Student: Which residue stands out at this site?

Tutor: A leucine on one of the target's strands, offering a hydrophobic side chain between an arginine and a nearby aspartate.

Student: The target is an Immunity protein 35 domain-containing protein from Rhizobium: MTRNEALEIMHAFLRDAEKTRIRPENAPLAITGMKELADPPGWVFYFNTQKWAETRLFEHAIIGQGPTIVLADGRLLDGGSAESVDMVLRRFGVSKSAPAEFSPRST

Our starting nanobody is: QVQLQESGGGLVQAGGSLRLSCAASGTISNFLLTGWYRQAPGKEREFVATILSTGKTIYADSVKGRFTISRDNAKNTVYLQMNSLKPEDTAVYYCAVVPSRRFGLRPSGYYWGQGTQVTVSS

Predicted structure:
Amino acid sequence: MTRNEALEIMHAFLRDAEKTRIRPENAPLAITGMKELADPPGWVFYFNTQKWAETRLFEHAIIGQGPTIVLADGRLLDGGSAESVDMVLRRFGVSKSAPAEFSPRST
Amino acid sequence: QVQLQESGGGLVQAGGSLRLSCAASGTISNFLLTGWYRQAPGKEREFVATILSTGKTIYADSVKGRFTISRDNAKNTVYLQMNSLKPEDTAVYYCAVVPSRRFGLRPSGYYWGQGTQVTVSS
């Protein structure tokens, strides 16, 4: 999976979050950070409102989200507040340096 | 909740075609993404294809140009058309979805199907 494909997944995630997770006046959402994840391979995204990204004013910020991870194997891992990348990986059953056992309950 | 029913697997000769279906049922009808994954015996699970709520499709390099993912929203069903099949495509194919969440910022998760066997003979 390429970086641009991971961005497509993240954009779909944000458009969905605008309809389902936030108050309409807090739309649109924007990516505020992106970093590559080496092990397991993937990308870590952070986001907030576009207004916060543009103004840096606290009144425009949303809370309750954590890191959003798109693995190179195409999985989207939705992090919650106060979760680190490692906490999100563990909650979804993703192992570092070793493949996770495939399970119907790995969500 | 959602339940996924895969169908369309089977035995096919190399160069042949199969069409997999993933029918979703239950109270959840909106999905952020629907994907296909596969696992051969003794190997790690591998990404195959995904279709996003935006309609964008993403393919693993190993299947690009041979496989096509599509969605029929009226039937709540996602398809994987597999053409030019190779013995290396032999695996159990799993459908998975990430539902759209309707409330709060709580994390979403994956729902998985039971899998359907695809066997490609040479």

Tutor: That leucine is Leu76, numbering each chain sequentially rather than by an antibody scheme. All structures and outcomes here are computed, not measured. Changed residues are the binder's, and the partners they touch are the target's.

Student: CDR1's Leu32 rests against Ala12, Phe13, Asp16 and Leu76, CDR2's Thr54 touches Ala12, and CDR3's Ser100 hydrogen-bonds to Asp16. What about Leu32→Arg, Thr54→Glu and Ser100→Ile?

Tutor: Predicted affinity is much lower, with no reliable placement of the binder. Arginine probably suits that largely nonpolar patch poorly, and isoleucine cannot replace serine's hydroxyl.

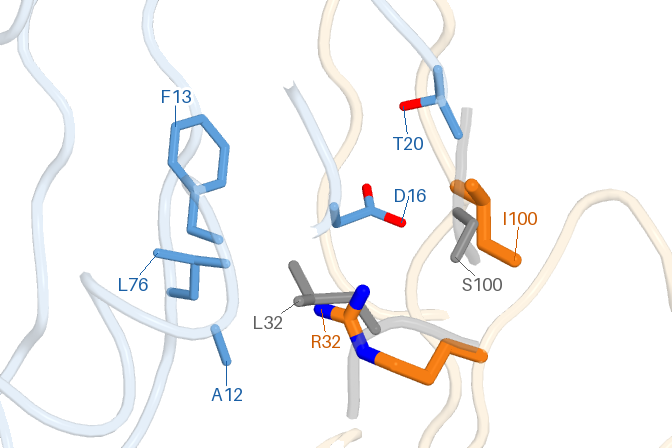
Leu32→Arg and Ser100→Ile overlaid on the earlier pose near Ala12, Phe13, Asp16 and Leu76, with old side chains gray, new ones orange and target residues blue. Here and below, any dashes link polar atoms that lie close in one sampled model; a bond that most other predictions lack is treated as absent in the text.

Student: CDR2's Leu52 contacts Glu8, Ile9 and Ala12, while Arg101 lies against Arg21 and makes a backbone hydrogen bond to Thr20. Suppose we combine Leu52→Val, Thr54→Tyr, Ser100→Ile and Arg101→Ser?

Tutor: This mutant has far lower predicted affinity and no dependable pose. Valine may be too short to reach the helix, though any change could be responsible.

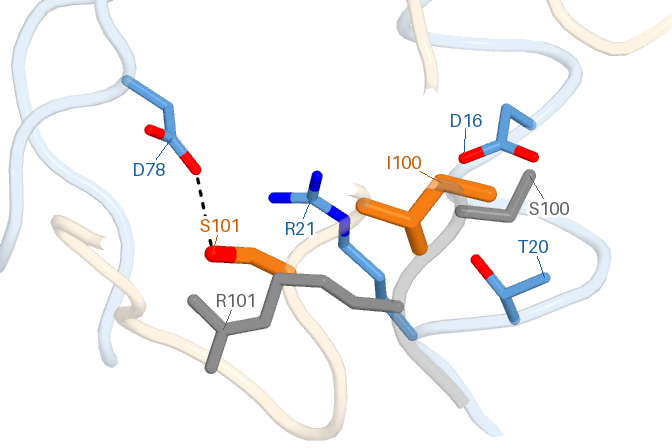
Arg101→Ser and Ser100→Ile beside target Asp16, Thr20, Arg21 and Asp78.

Student: Ile58 sits against Glu5 and Ile9; Tyr110 leans on Arg75 and hydrogen-bonds to Leu76's backbone. How do Thr54→Phe, Ile58→His, Arg101→Gln and Tyr110→Leu fare?

Tutor: Predicted affinity falls sharply, and the arrangement is uncertain. Histidine may fit Ile9 less well, and leucine lacks tyrosine's hydroxyl.

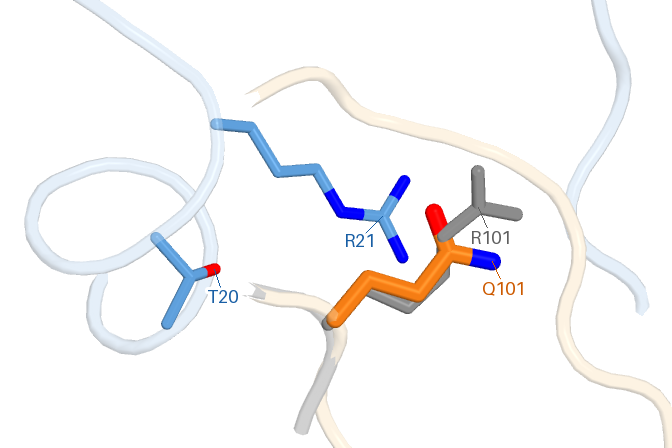
Arg101→Gln overlaid on the earlier pose near target Thr20 and Arg21.

Student: Gly109 only grazes Phe92. What happens with Leu32→Ile, Ser100→Asn and Gly109→Asn?

Tutor: Predicted affinity is again much lower, without a trustworthy pose. These are fairly mild substitutions, so shape may matter alongside polarity.

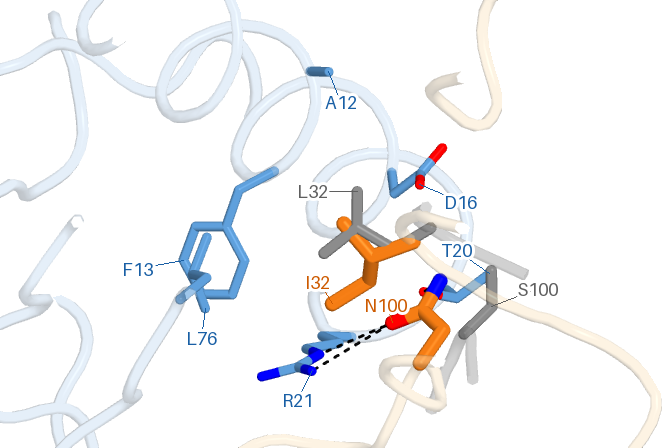
Leu32→Ile and Ser100→Asn near target Ala12, Phe13, Asp16 and Leu76.

Student: Arg102 just brushes Thr20. And Thr54→Gln, Ser100→Glu and Arg102→Tyr?

Tutor: They give far lower predicted affinity and no clear placement. Glutamate would bring negative charge beside Asp16, plausibly replacing a hydrogen bond with repulsion.

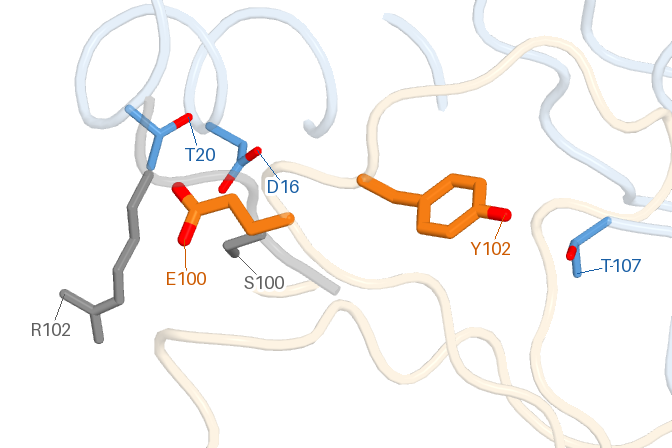
Arg102→Tyr and Ser100→Glu overlaid on the earlier pose near target Asp16 and Thr20.

Student: Leu33 lightly touches Leu76, as Gly104 does Arg21. What do Leu33→Trp and Gly104→Trp do?

Tutor: Predicted affinity drops steeply, leaving no credible pose. A light contact need not mean room for a large ring.

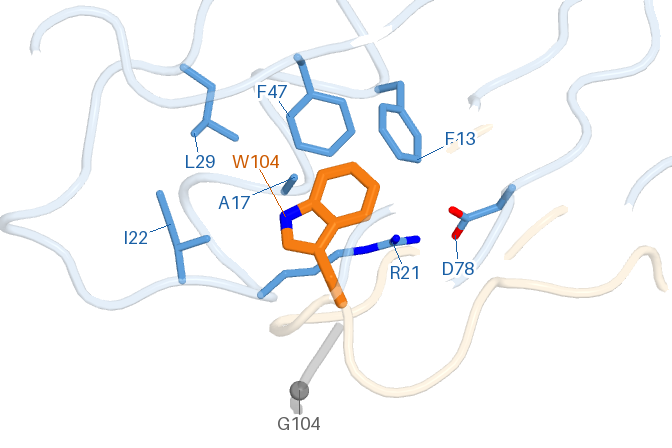
Gly104→Trp among target Phe13, Ala17, Arg21, Phe47 and Asp78.

Student: Pro107 rests on Asp78 and Gly80. What about Thr54→Asn, Arg102→Gly and Pro107→Gly?

Tutor: Predicted affinity is lower. The binder shifts: Asn54 grazes Ala12, Gly102 has no lasting contact, and Gly107 brushes Arg91 and Phe92. Binder Lys56 gains a salt bridge to Glu8, but Arg101 loses its bond to Thr20. Perhaps the loosened CDR3 finds too little support here.

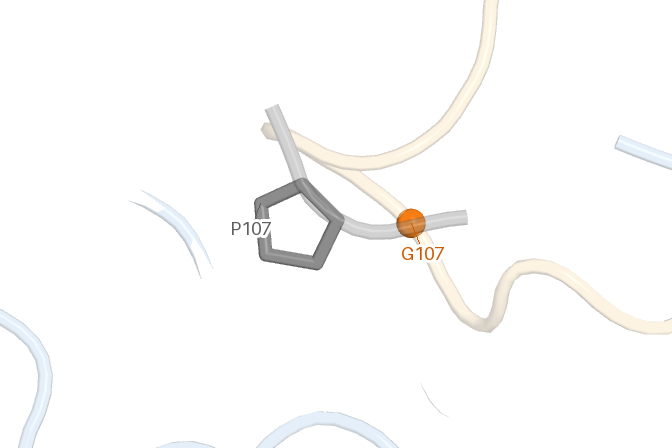
Pro107→Gly, with the old binder overlaid on the new pose.

Student: Returning to the residues by Phe92 and Arg75, how about Gly109→Asp and Tyr110→Arg?

Tutor: Much lower predicted affinity results, with the pose unresolved. Arg110 could repel Arg75, and aspartate is an unlikely partner for Phe92's ring.

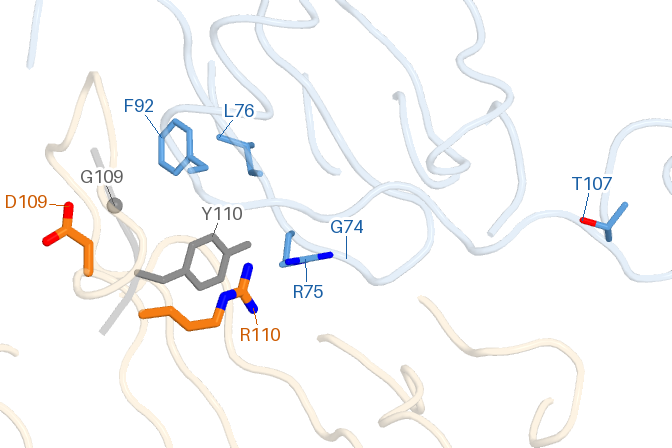
Tyr110→Arg and Gly109→Asp near target Arg75, Leu76 and Phe92.

Student: Thr34 and Val98 have no stable target contact. What of Thr34→Ser, Val98→Gln, Arg101→Trp and Tyr110→Asp?

Tutor: Predicted affinity comes out lower, and the pose moves. Ser34 stays clear, Gln98 grazes Leu76, and Trp101 keeps the Thr20 bond while contacting Arg21 and Asp78. Asp110 still touches Arg75 but loses the bond to Leu76's backbone, a possible cost.

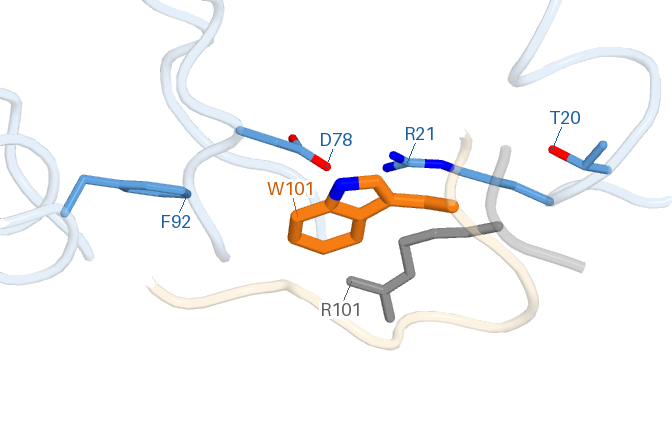
Arg101→Trp beside target Thr20, Arg21 and Asp78.

Student: What if Leu52→Tyr, against the helix, accompanies Gly104→Gln, near Arg21?

Tutor: Predicted affinity is far lower, and no placement is convincing. Either larger side chain could crowd the interface; with the valine mutant, this hints that position 52 prefers leucine's shape.

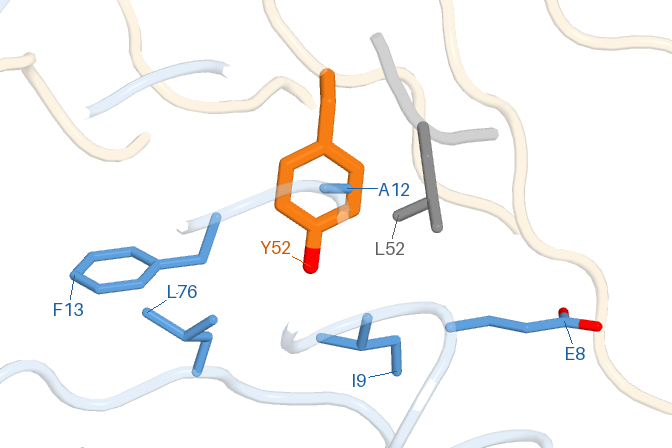
Leu52→Tyr near target Glu8, Ile9, Ala12 and Phe13.

Student: Ser53 skims Ala12, and Arg106 skims Asp78. How do Ser53→Asn, Arg101→Phe and Arg106→Ser compare?

Tutor: The mutant's predicted affinity is lower. Asn53 brushes Ala12 and Asp16, and Ser106 still grazes Asp78. Phe101 touches Thr20 and Arg21 without the backbone bond, and binder Leu32 leaves Leu76. Those losses may outweigh removing a positive charge near Arg21.

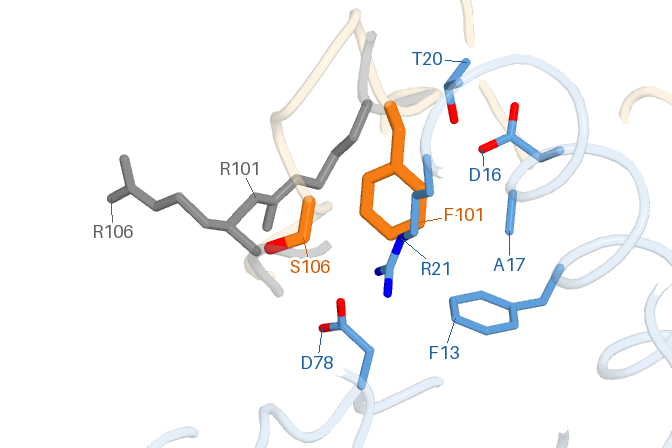
Arg101→Phe and Arg106→Ser near target Thr20, Arg21 and Asp78.

Student: Leu105 has only slight contact with Arg21. What about Leu105→Val with Thr34→Met, at that noncontacting CDR1 position?

Tutor: Predicted affinity is higher, so this mutant replaces the starting design as the baseline. Neither new residue steadily touches the target, so contacts don't explain the gain.

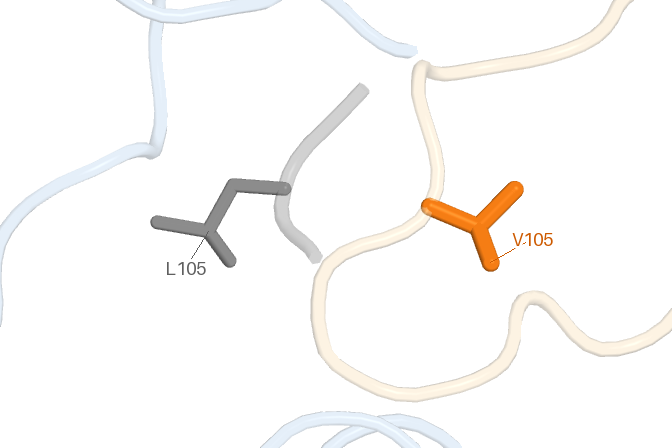
Leu105→Val, with the old binder overlaid on the new pose.

Student: In this baseline, Val98 is clear of the target, Arg102 grazes Thr20, Pro107 touches Asp78, and Gly109 grazes Phe92. What follows from Val98→Tyr, Arg102→Gly, Pro107→Gly and Gly109→Pro?

Tutor: They give higher predicted affinity, and all carry forward. The pose shifts. Tyr98 covers Leu76 and hydrogen-bonds to Asp78, Gly107's backbone bonds to Arg91, and Pro109 rests on Phe92. Gly102 brushes Thr20, Arg21 and Asp78, while binder Phe103 gains Phe13. Both glycines appeared in a mutant with lower predicted affinity, so their value probably depends on context, perhaps these new ring contacts.

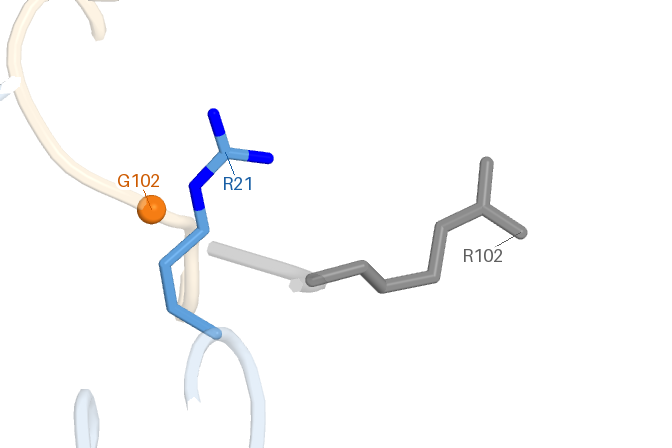
Arg102→Gly near target Arg21, with the old binder overlaid on the new pose.

Student: Now Leu32 contacts Ala12 and Phe13, Lys56 touches Glu8, Ser108 touches Phe92, and Tyr111 has no steady partner. And Leu32→Asn, Lys56→Asn, Ser108→Phe and Tyr111→Glu?

Tutor: Predicted affinity is much lower, with no reliable pose. Asparagine at 32 would sacrifice hydrophobic contact, and phenylalanine at 108 may be too bulky.

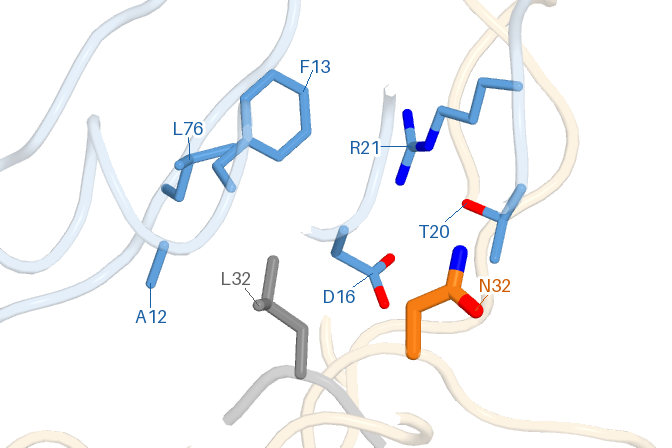
Leu32→Asn near target Ala12, Phe13 and Asp16.

Student: Tyr98 bonds to Asp78, Pro109 meets Phe92, and Tyr110 touches Arg75 and Phe92 while bonding to Leu76. What about Tyr98→Phe, Pro109→Ser and Tyr110→Phe?

Tutor: Predicted affinity slips lower. Phe98 keeps Leu76, Ser109 keeps Phe92, and Phe110 contacts Arg75 and Leu76. Both tyrosine hydrogen bonds vanish, along with binder Arg101's salt bridge to Asp78. The hydroxyls probably help, though the proline change prevents a clean attribution.

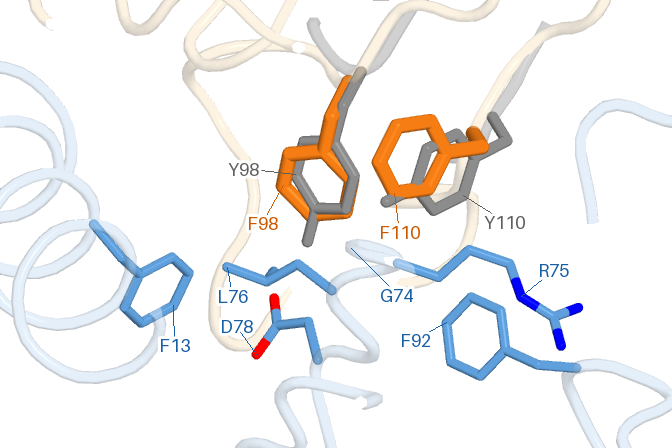
Tyr110→Phe and Tyr98→Phe near target Arg75, Leu76, Asp78 and Phe92.

Student: Besides that salt bridge, the baseline's Arg101 has a backbone bond to Asp16 and lies near Arg91; Gly102 makes only light contacts. How do Arg101→Trp, Gly102→Arg and Tyr110→Asp fare?

Tutor: Predicted affinity is far lower, and the placement is doubtful. Removing both the salt bridge and Tyr110's hydrogen bond could explain it.

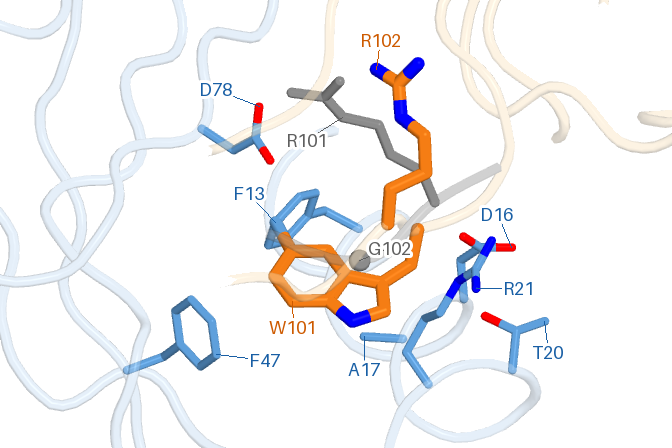
Arg101→Trp and Gly102→Arg near target Asp16, Thr20, Arg21 and Asp78.

Student: Leu52 rests on Glu8 and Ile9, Tyr98 spans Leu76 and Asp78, and Gly107 bonds to Arg91. What about Leu52→Asn, Tyr98→Ser and Gly107→Trp?

Tutor: A large fall in predicted affinity comes with no dependable pose. Asparagine and serine offer less nonpolar surface, and tryptophan may distort the loop.

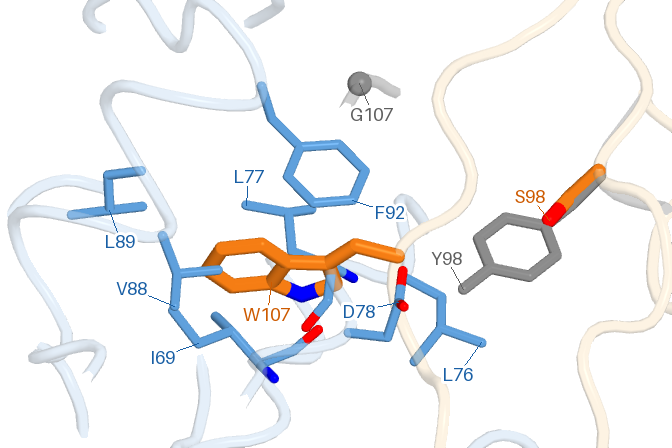
Gly107→Trp and Tyr98→Ser overlaid on the earlier pose near target Leu76, Asp78 and Phe92.

Student: Phe103 nestles among the target's Phe13, Ala17, Arg21, Phe47, Gly64 and Gln65, and Lys56 touches Glu8. What do Lys56→Asn and Phe103→His do?

Tutor: Predicted affinity is essentially unchanged, and the baseline stays. Asn56 only grazes Glu8, His103 makes no lasting contact, and binder Arg101 moves against Arg21. The contacts don't explain this tolerance, but it suggests that filling the pocket is not essential.

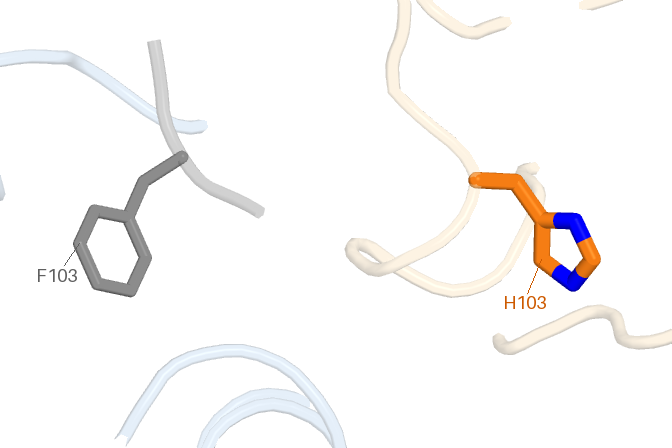
Phe103→His, with the old binder overlaid on the new pose.

Student: Thr54 now just brushes Ala12, while the binder's Pro99 and Arg106 have no steady partners. And Thr54→Asn, Pro99→Gln and Arg106→Pro?

Tutor: Predicted affinity is higher, and all are kept. Asn54 still brushes Ala12, Gln99 stays clear, and Pro106 grazes Arg91. Such light contacts explain little; moving the proline may reshape CDR3. Asn54 also appeared in a mutant with lower predicted affinity, so it earns no separate credit.

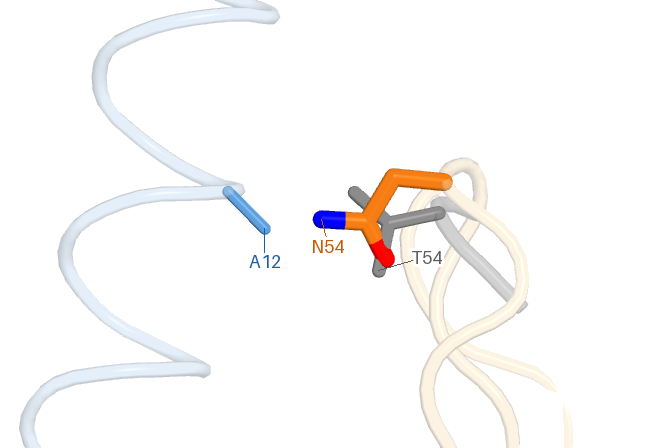
Thr54→Asn beside target Ala12.

Student: Which design is best overall?

Tutor: That last mutant, with a confidently modelled interface and much higher predicted affinity than the start: QVQLQESGGGLVQAGGSLRLSCAASGTISNFLLMGWYRQAPGKEREFVATILSNGKTIYADSVKGRFTISRDNAKNTVYLQMNSLKPEDTAVYYCAVYQSRGFGVPGSPYYWGQGTQVTVSS

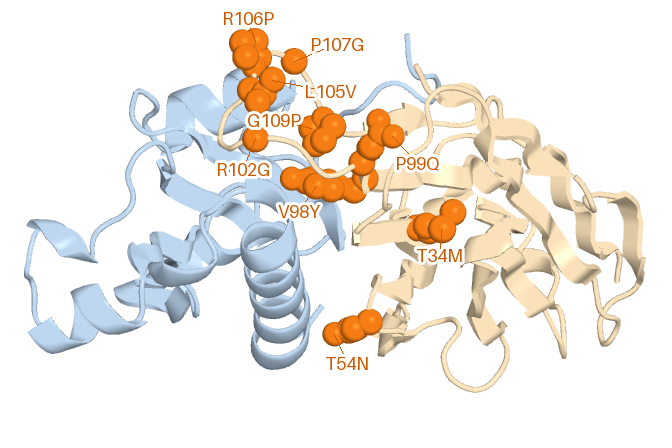
The final complex, with the target pale blue, the binder pale orange and side chains differing from the start as orange spheres.

Student: So what does this target want from a binder?

Tutor: The predictions favor hydrophobic side chains along the helix: Leu32 against Ala12 and Phe13, with Leu52 and Ile58 over Ile9. On the strand, they favor tyrosines at 98 and 110, whose rings contact Leu76 and Arg75 while their hydroxyls likely supply the bonds to Asp78 and Leu76's backbone. Binder Ser100 hydrogen-bonds to Asp16, and Arg101 and framework Lys64 form salt bridges with Asp78 and Glu5. A compact CDR3 stretch, with Gly104, Gly107 and Pro109, offers backbone bonds to Asp78 and Arg91 and a ring to Phe92. Binder Phe103 fills a pocket but appears replaceable.

The predictions argue against polar replacements at 32 and 52, bulk at 104 and 107, acid at 100 beside Asp16, and losing the tyrosine hydroxyls. Because changes always come in groups, each of these preferences remains an inference.